# Mutating an antibody against a DUF1330 protein

Our target is a DUF1330 domain-containing protein from Emcibacter. The site is a mostly helical surface, with a few loop residues, where nonpolar side chains sit among charged ones.

Target sequence: MYVFPTDKQIEEFTARDPDLPMLMVNLVRFRENAFYPDGSRFTPCSGQTAFEERYAGPASQIAEAMGARLVIGEAVRQIFVGPEDEKWHRFYLLYYPETRIFLDLLVMPEFLDLSVHRTAGSLDARMIICDGPDVPNGLIKDFRP

Starting antibody Fv: VH: EVQLQESGPSLVKPSQTLSLTCSVTGDSITSISRSWIRKFPGNKLEYMGYIGSDGSTYYHPSLKSRISITRDTSKNQYYLQLNSVTTEDTATYYCASSGLDVWGAGTTVTVSS VL: DIVLTQSPATLSVTPGDSVSLSCRASQSVRGLLHWYQQKSHESPRLLIKYASTLESGIPSRFSGSGSGTDFTLSINSVETEDFGMYFCQQSRSSSLTFGGGTKLEIK

Here is the predicted structure of the unmutated complex.
């Protein structure tokens, strides 16, 4: 189960050219019930509510104000190829015109205040960094369900 | 509903320490970062600093040598301490949530001999 | 520190007028610029967050625009309750700063 990067993963990431565009692939598996640290006084809720309403909603407002974009987000229906016990609830793809946007978010108090909700709602996660084009030429922006 | 309320002395002598309390109801003080802001005569607002949900602190560099922000989670209160005050510290002091979306009513502190 | 310069310092208007208040940052704050109203004997009230997002309960006659260094708060058809001080504030830096304010007063 993985929810946070290691120190080595963070160190490698901070060596990245902050001007490069970046795509972040996200997979999340929610806890059934949110798990908050002892001494916190948050109202009990599901893992999905903690992650989506208490974390992702407010976090996306800050990220968008910094220039990031949600490219697409979907509920995960099936793991067609993978370990039989692997399970994900949410997939989403975030675009950062500059990598520095994500670096700056990681140190903002307003953004960091939300991390407790991400942790409380997440059983497992993947955050996968891809290089993005300068401008996504040929990207199908009208893809619809 | 979340409410913040400042309390403390309205008059402090120069060179003394200003101590203020923010009492929070309707939310835990550890749920988000908690801030102190002051407004000088003449309508100038100054951000003083915060205490994070994890207890870490940030202080504005101009105040860093004189300011302390602490909390008592059992009382749901956080505190401002400003050392060695002068008449230039006369202001209305506010506590606020991290997004500065919820503010206390403010308390006016006069620094005078 | 990021300096926020508000203009004009005072704006005298008649109820029903539409007005624009300016805030300029000494360096880019991207979209992390917020607007507050403060009436006499009240604490500041958040109006607009992230340059253009209207806070819940704020009348739709208020709107915000801008990005980077140049920002505008607009009030369409000023009402008598709108008179007071208006401040911009940036949260791009941990050293949060406020503008010097614009006083909106009755003509």
């Amino acid at each position: 189960m993985y929810v946070f990067p290691t120190d080595k993963q963070i160190e490698e990431f901070t060596a990245r050219d902050p001007d490069l565009p970046m795509l972040m692939v996200n997979l999340v598996r929610f806890r059934e019930n949110a798990f908050y640290p002892d001494g916190s006084r948050f109202t009990p809720c599901s893992g999905q509510t903690a992650f989506e309403e208490r974390y992702a909603g407010p976090a996306s407002q800050i990220a968008e104000a910094m220039g990031a974009r949600l490219v697409i987000g979907e509920a995960v229906r099936q793991i067609f190829v993978g370990p039989e016990d692997e399970k994900w609830h949410r997939f989403y793809l975030l675009y950062y015109p500059e990598t520095r946007i994500f670096l700056d978010l990681l140190v903002m108090p307003e953004f960091l205040d939300l991390s407790v909700h991400r942790t409380a709602g997440s059983l497992d996660a993947r955050m996968i960094i891809c290089d993005g084009p300068d401008v996504p030429n040929g990207l199908i922006k009208d893809f619809r369900p | 509903e979340v409410q913040l309320q400042e309390s403390g002395p309205s008059l402090v002598k120069p060179s003394q320490t200003l101590s203020l309390t923010c009492s929070v109801t309707g939310d835990s003080i550890t749920s988000i970062s908690r801030s102190w802001i002051r407004k000088f005569p003449g309508n100038k607002l100054e951000y003083m600093g915060y205490i994070g949900s994890d207890g870490s602190t940030y202080y504005h560099p101009s105040l860093k040598s004189r300011i302390s922000i602490t909390r008592d989670t059992s009382k749901n209160q956080y505190y401002l301490q400003l050392n060695s005050v002068t008449t230039e510290d006369t202001a209305t002091y506010y506590c606020a949530s991290s997004g500065l979306d919820v503010w206390g009513a403010g308390t006016t502190v006069t620094v005078s001999s | 520190d990021i300096v926020l310069t508000q203009s004009p310092a005072t704006l005298s208007v008649t109820p029903g007028d539409s007005v624009s208040l300016s805030c300029r940052a000494s360096q880019s704050v991207r979209g992390l610029l917020h607007w507050y109203q403060q009436k006499s004997h009240e604490s500041p009230r958040l109006l607009i967050k992230y340059a253009s997002t209207l806070e819940s309960g704020i009348p739709s006659r208020f709107s915000g625009s801008g990005s980077g260094t140049d920002f505008t708060l607009s009030i369409n058809s000023v009402e008598t309750e709108d008179f007071g001080m208006y401040f911009c504030q940036q949260s791009r830096s941990s050293s949060l700063t406020f503008g010097g304010g614009t006083k909106l007063e009755i003509k």

Numbering runs sequentially along each chain rather than by an antibody scheme. Every structure and outcome here is a computed prediction, untested by experiment. Each round mutates the best design so far, which we call the parent sequence.

## Heavy-chain Asp54 to Ser, light-chain Arg30 to Tyr

The predicted consequence of heavy-chain Asp54 to Ser with light-chain Arg30 to Tyr is roughly preserved binding. Heavy-chain position 54 makes no steady contact either way. In CDR-L1, the arginine hydrogen-bonds to the backbone of target Met66 and pairs with Glu98, but sits near positive Arg100. Tyrosine lies against target Met66 and Ile101 and hydrogen-bonds to Asp104, perhaps an even trade. We keep the parent sequence.

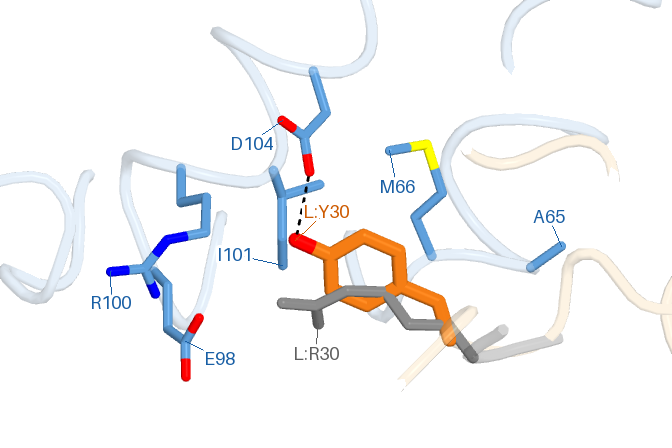
Light-chain Arg30 (gray) to Tyr (orange), with target residues including Met66, Glu98, Ile101 and Asp104 in blue. Only one of the repeated predictions is pictured each time, with dashes for its possible hydrogen bonds; only those that persist from model to model count as bonds in the text.

## Heavy-chain Ser33 to Asp, light-chain Ser91 to Gly

Should heavy-chain Ser33 to Asp and light-chain Ser91 to Gly be adopted, we predict the target will be held far more weakly. The CDR-H1 serine hydrogen-bonds to target Asp113 through backbone and side chain, while the CDR-L3 serine has no steady partner. The variant cannot be placed reliably, so repulsion between aspartates is only an inference. We drop both mutations.

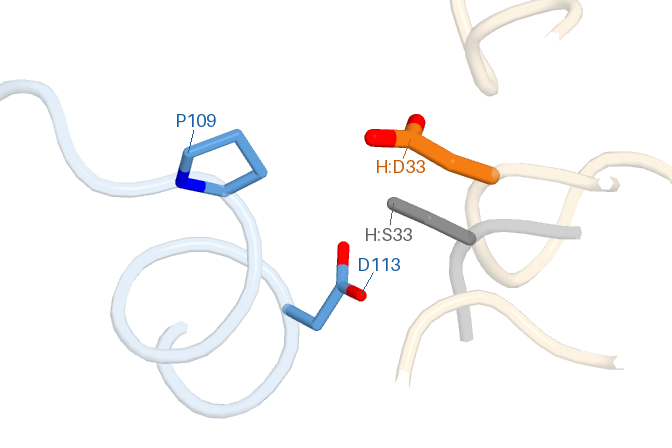
Heavy-chain Ser33 to Asp, with target Pro109 and Asp113.

## Light-chain Gly31 to Leu and Tyr50 to Phe

When light-chain Gly31 to Leu and Tyr50 to Phe are modeled, the complex is destabilized. Leucine, in CDR-L1, touches target Ala65 but loses glycine's backbone hydrogen bond to it. Phenylalanine, in CDR-L2, still covers target Gln61, Ile62 and Ala65, but has no hydroxyl to offer Glu110. Either loss could matter, and the parent sequence stays.

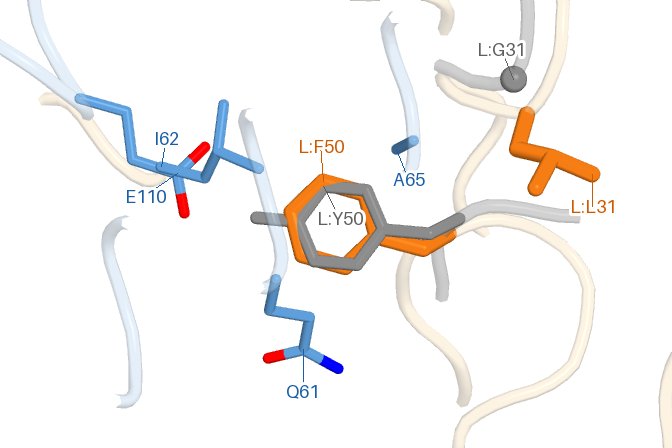
Light-chain Gly31 to Leu and Tyr50 to Phe, with target Gln61, Ile62, Ala65 and Glu110.

## Heavy-chain Ser31 to Ile, light-chain Gly31 to Phe

For heavy-chain Ser31 to Ile with light-chain Gly31 to Phe, we'd expect binding far weaker than the parent sequence's. Isoleucine, in CDR-H1, reaches target Ser40 as well as Phe42, and phenylalanine rests on target Ala65 with the backbone bond intact. Elsewhere, heavy-chain Ser28 leaves target Arg41 and light-chain Leu32 leaves target Met108. These shifts don't readily explain so large a setback. Neither mutation is kept.

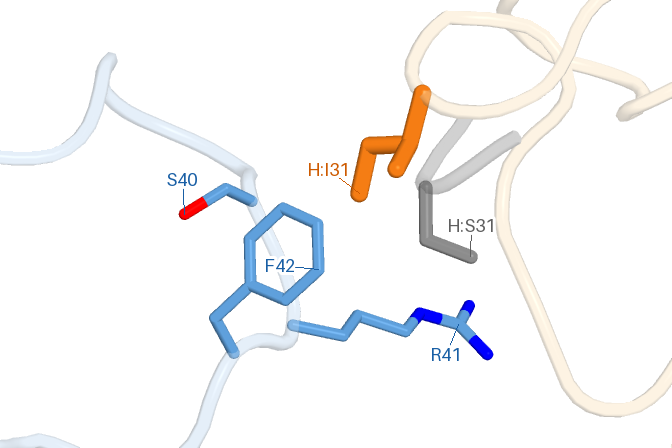
Heavy-chain Ser31 to Ile, with target Ser40, Arg41 and Phe42.

## Heavy-chain Ser28 to Asp and Gly99 to Ala

The computed consequence of heavy-chain Ser28 to Asp and Gly99 to Ala is essentially unchanged binding. The CDR-H1 aspartate leans on target Arg41 as serine does, without forming a salt bridge. In CDR-H3, alanine, like glycine, only grazes target Glu110, which loses its salt bridge to light-chain Lys49. The parent sequence stands.

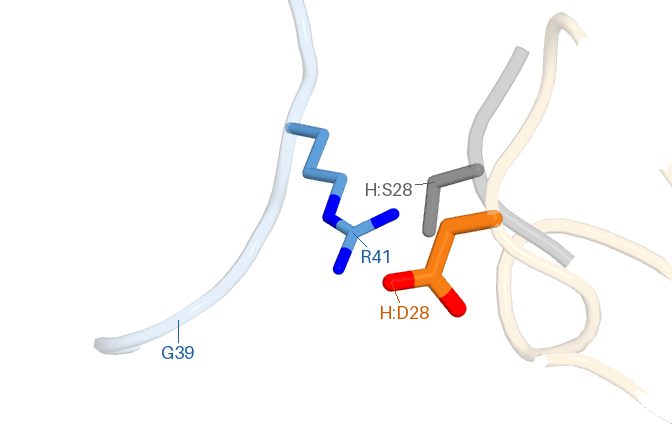
Heavy-chain Ser28 to Asp, with target Gly39 and Arg41.

## Heavy-chain Thr30 to Tyr, light-chain Ser91 to Lys

Should we adopt heavy-chain Thr30 to Tyr and light-chain Ser91 to Lys, the predicted hold on the target will be much weaker. Both previously idle positions find partners: tyrosine meets target Gly39, and lysine pairs with target Glu110. But light-chain Lys49 loses Glu110, heavy-chain Ser31 loses target Phe42, and light-chain Arg92 loses target Met66. The new contacts may displace more useful ones, and we discard the pair.

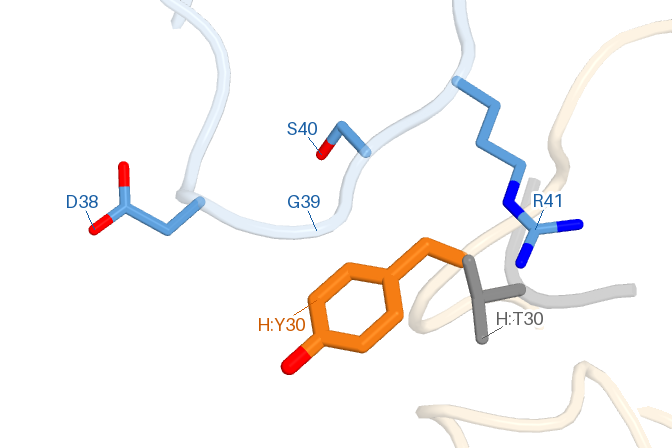
Heavy-chain Thr30 to Tyr, with target Asp38, Gly39, Ser40 and Arg41.

## Heavy-chain Gly99 to Thr, light-chain Tyr50 to His

When we model heavy-chain Gly99 to Thr with light-chain Tyr50 to His, the complex is less stable. Threonine presses against target Glu110, and histidine keeps all of tyrosine's partners, so the contacts offer no clear explanation. We stay with the parent sequence.

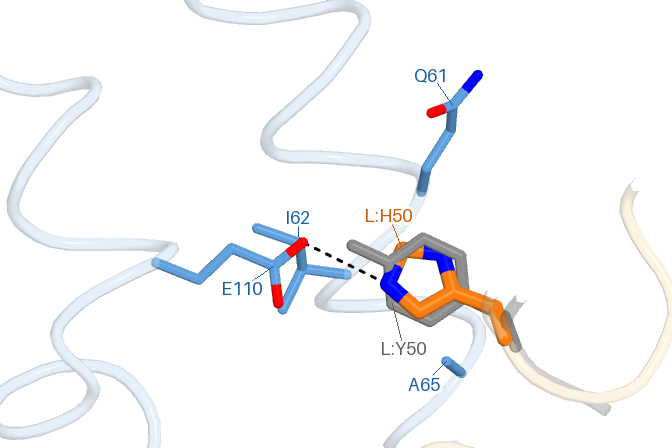
Light-chain Tyr50 to His, with target Gln61, Ile62, Ala65 and Glu110.

## Heavy-chain Ser31 to Pro, light-chain Gly31 to Lys

The predicted consequence of heavy-chain Ser31 to Pro with light-chain Gly31 to Lys is strengthened binding. Proline gives up target Phe42. Lysine keeps the backbone bond to target Ala65 and also packs against it, while heavy-chain Ser98 gains contact with target Pro109. The added packing may help, though we can't credit either mutation alone. Both enter the parent sequence.

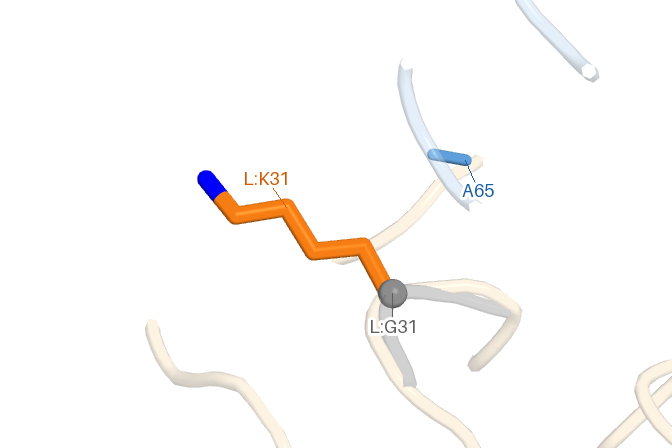
Light-chain Gly31 to Lys, with target Ala65.

## Heavy-chain Ser98 to Thr, light-chain Ser94 to Leu

Should heavy-chain Ser98 to Thr and light-chain Ser94 to Leu be adopted, we expect the target will be held more tightly. In CDR-H3, threonine retains serine's contact with target Pro109 and its hydrogen bond to Asp113. In CDR-L3, leucine reaches Pro109 where serine has no steady contact, plausibly a good nonpolar match. Heavy-chain Ser28 and Ile29 also gain backbone hydrogen bonds to target Thr43 and His117, respectively. We carry both mutations forward.

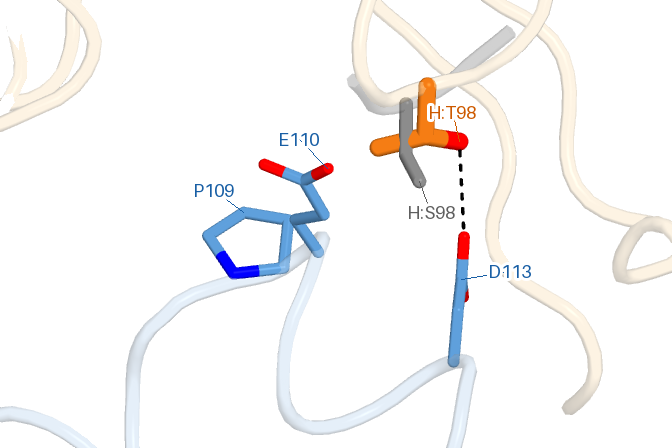
Heavy-chain Ser98 to Thr, with target Pro109, Glu110 and Asp113.

## Heavy-chain Pro31 to Ser and Thr98 to Val

When heavy-chain Pro31 to Ser and Thr98 to Val are modeled, the complex is stabilized. Proline by now rests on target Asp113, whereas the restored serine returns to Phe42. Valine gives up the hydrogen bond to Asp113 and lies against target Pro109 and Glu110. Heavy-chain Ile32 and Ser33 regain contacts with Asp113, which may compensate, although the bonds to target Thr43 and His117 disappear. This becomes the parent sequence.

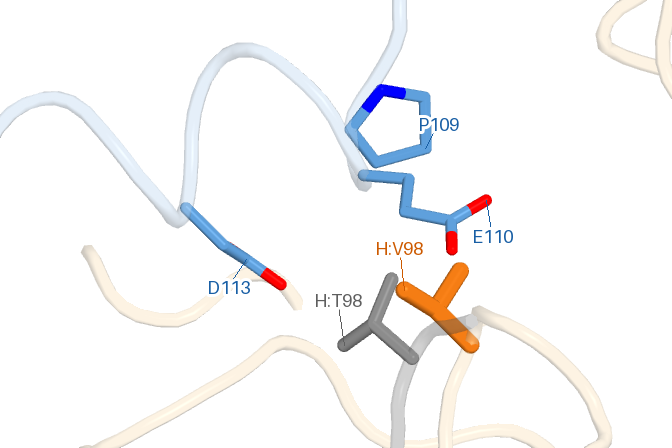
Heavy-chain Thr98 to Val, with target Pro109, Glu110 and Asp113.

## Light-chain Leu32 to Phe and Lys49 to Val

For light-chain Leu32 to Phe with Lys49 to Val, we'd expect much weaker binding than the parent sequence's. The CDR-L1 leucine nestles among target Ala65, Met66 and Met108, and the framework lysine pairs with target Glu110. A ring might crowd that patch, and valine cannot form a salt bridge, but no dependable structure emerges to tell us more. We keep neither.

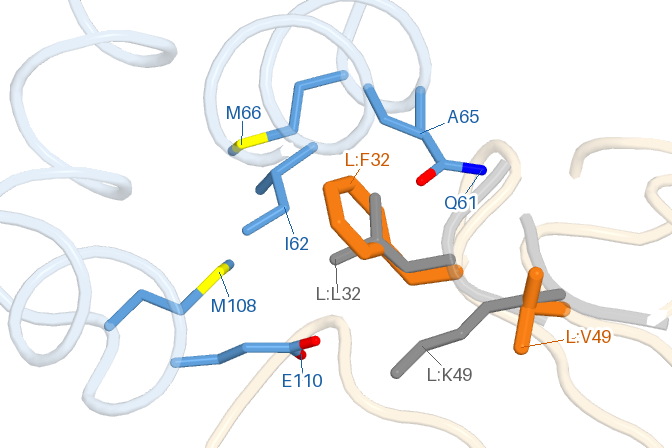
Light-chain Leu32 to Phe and Lys49 to Val, with target residues including Ala65, Met66, Met108 and Glu110.

## Light-chain Leu32 to Ile and Arg92 to Gly

The computed consequence of light-chain Leu32 to Ile and Arg92 to Gly is weakened binding. Isoleucine keeps target Ala65 and Met66 but misses Met108. Glycine, in CDR-L3, forfeits arginine's packing on target Met66 and its salt bridge to Asp104. Light-chain Arg30 switches from target Glu98 to Asp104, apparently without making up the loss. The parent sequence is unchanged.

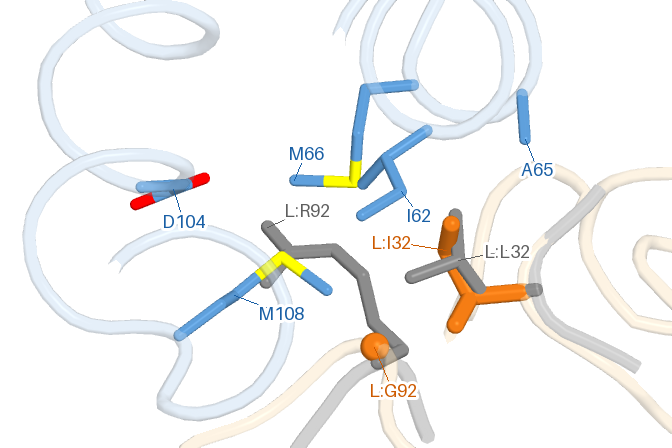
Light-chain Leu32 to Ile and Arg92 to Gly, with target residues including Met66, Asp104 and Met108.

## Heavy-chain Ile32 to Val, light-chain Lys49 to Glu

Should we adopt heavy-chain Ile32 to Val and light-chain Lys49 to Glu, we predict a looser hold on the target. In CDR-H1, isoleucine sits against target Asp113, which the shorter valine scarcely reaches. Glutamate trades the salt bridge with target Glu110 for a hydrogen bond to Gln61. Lost packing and reversed charge could each contribute, and we leave both mutations behind.

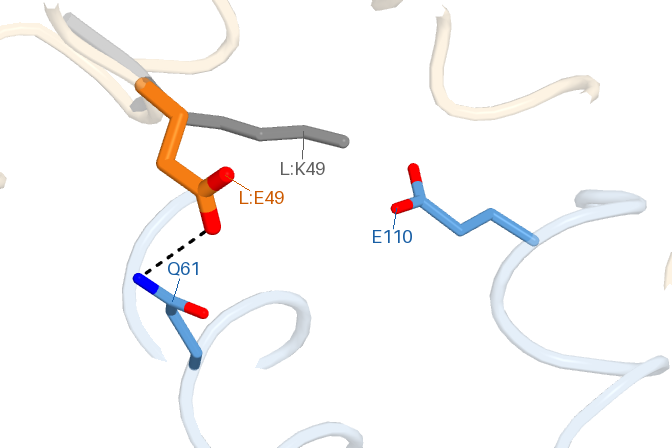
Light-chain Lys49 to Glu, with target Gln61 and Glu110.

## Heavy-chain Tyr50 to Lys, light-chain Arg30 to His

When heavy-chain Tyr50 to Lys and light-chain Arg30 to His are modeled, the complex is greatly destabilized. The CDR-H2 tyrosine covers target Pro109, while the arginine engages target Met66, Ile101 and Glu98. Lysine lacks the ring, and histidine is shorter than arginine and mostly neutral. These are only possible reasons, since the variant's placement is uncertain. We retain the parent sequence.

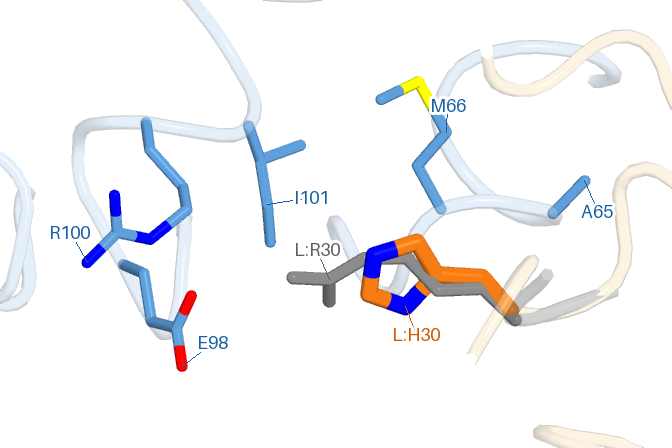
Light-chain Arg30 to His, with target residues including Met66, Glu98, Arg100 and Ile101.

## What this target wants

The best design carries heavy-chain Ser98 to Val with light-chain Gly31 to Lys and Ser94 to Leu. Its interface is confidently modeled, and its predicted binding is far stronger than the starting antibody's.

Final sequence: VH: EVQLQESGPSLVKPSQTLSLTCSVTGDSITSISRSWIRKFPGNKLEYMGYIGSDGSTYYHPSLKSRISITRDTSKNQYYLQLNSVTTEDTATYYCASVGLDVWGAGTTVTVSS VL: DIVLTQSPATLSVTPGDSVSLSCRASQSVRKLLHWYQQKSHESPRLLIKYASTLESGIPSRFSGSGSGTDFTLSINSVETEDFGMYFCQQSRSLSLTFGGGTKLEIK

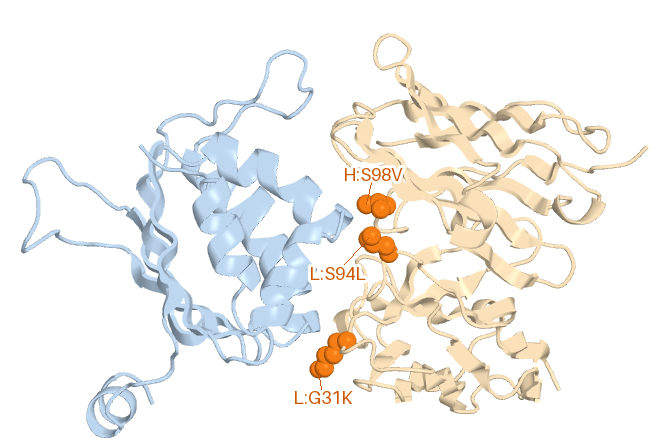
The final complex, with the target pale blue, the antibody pale orange and side chains that differ from the start as orange spheres.

The predictions favor close packing around target Ala65 and Met66, supplied by light-chain Leu32, Tyr50 and Lys31, the lysine with its backbone hydrogen bond intact. They also favor positive partners for the target's acids: light-chain Lys49 for Glu110, Arg92 for Asp104, and Arg30 for Glu98, although tyrosine appears tolerated at that last position.

Around target Pro109, they favor aromatic heavy-chain Tyr50 and compact, nonpolar Val98. Light-chain Leu94 is less certain, since it makes no steady contact in the final complex. Target Asp113 is served by hydrogen bonds from heavy-chain Ser33 and Ser53 and by packing from Ile32, while small heavy-chain Ser28 and Ser31 meet the target loop at Arg41 and Phe42.

Because the mutations come in pairs, the warnings are tentative. The predictions argue against acids facing target Asp113 or Glu110, against reshaping light-chain Leu32 or Tyr50, and against assuming that a larger side chain helps just because it touches more of the target.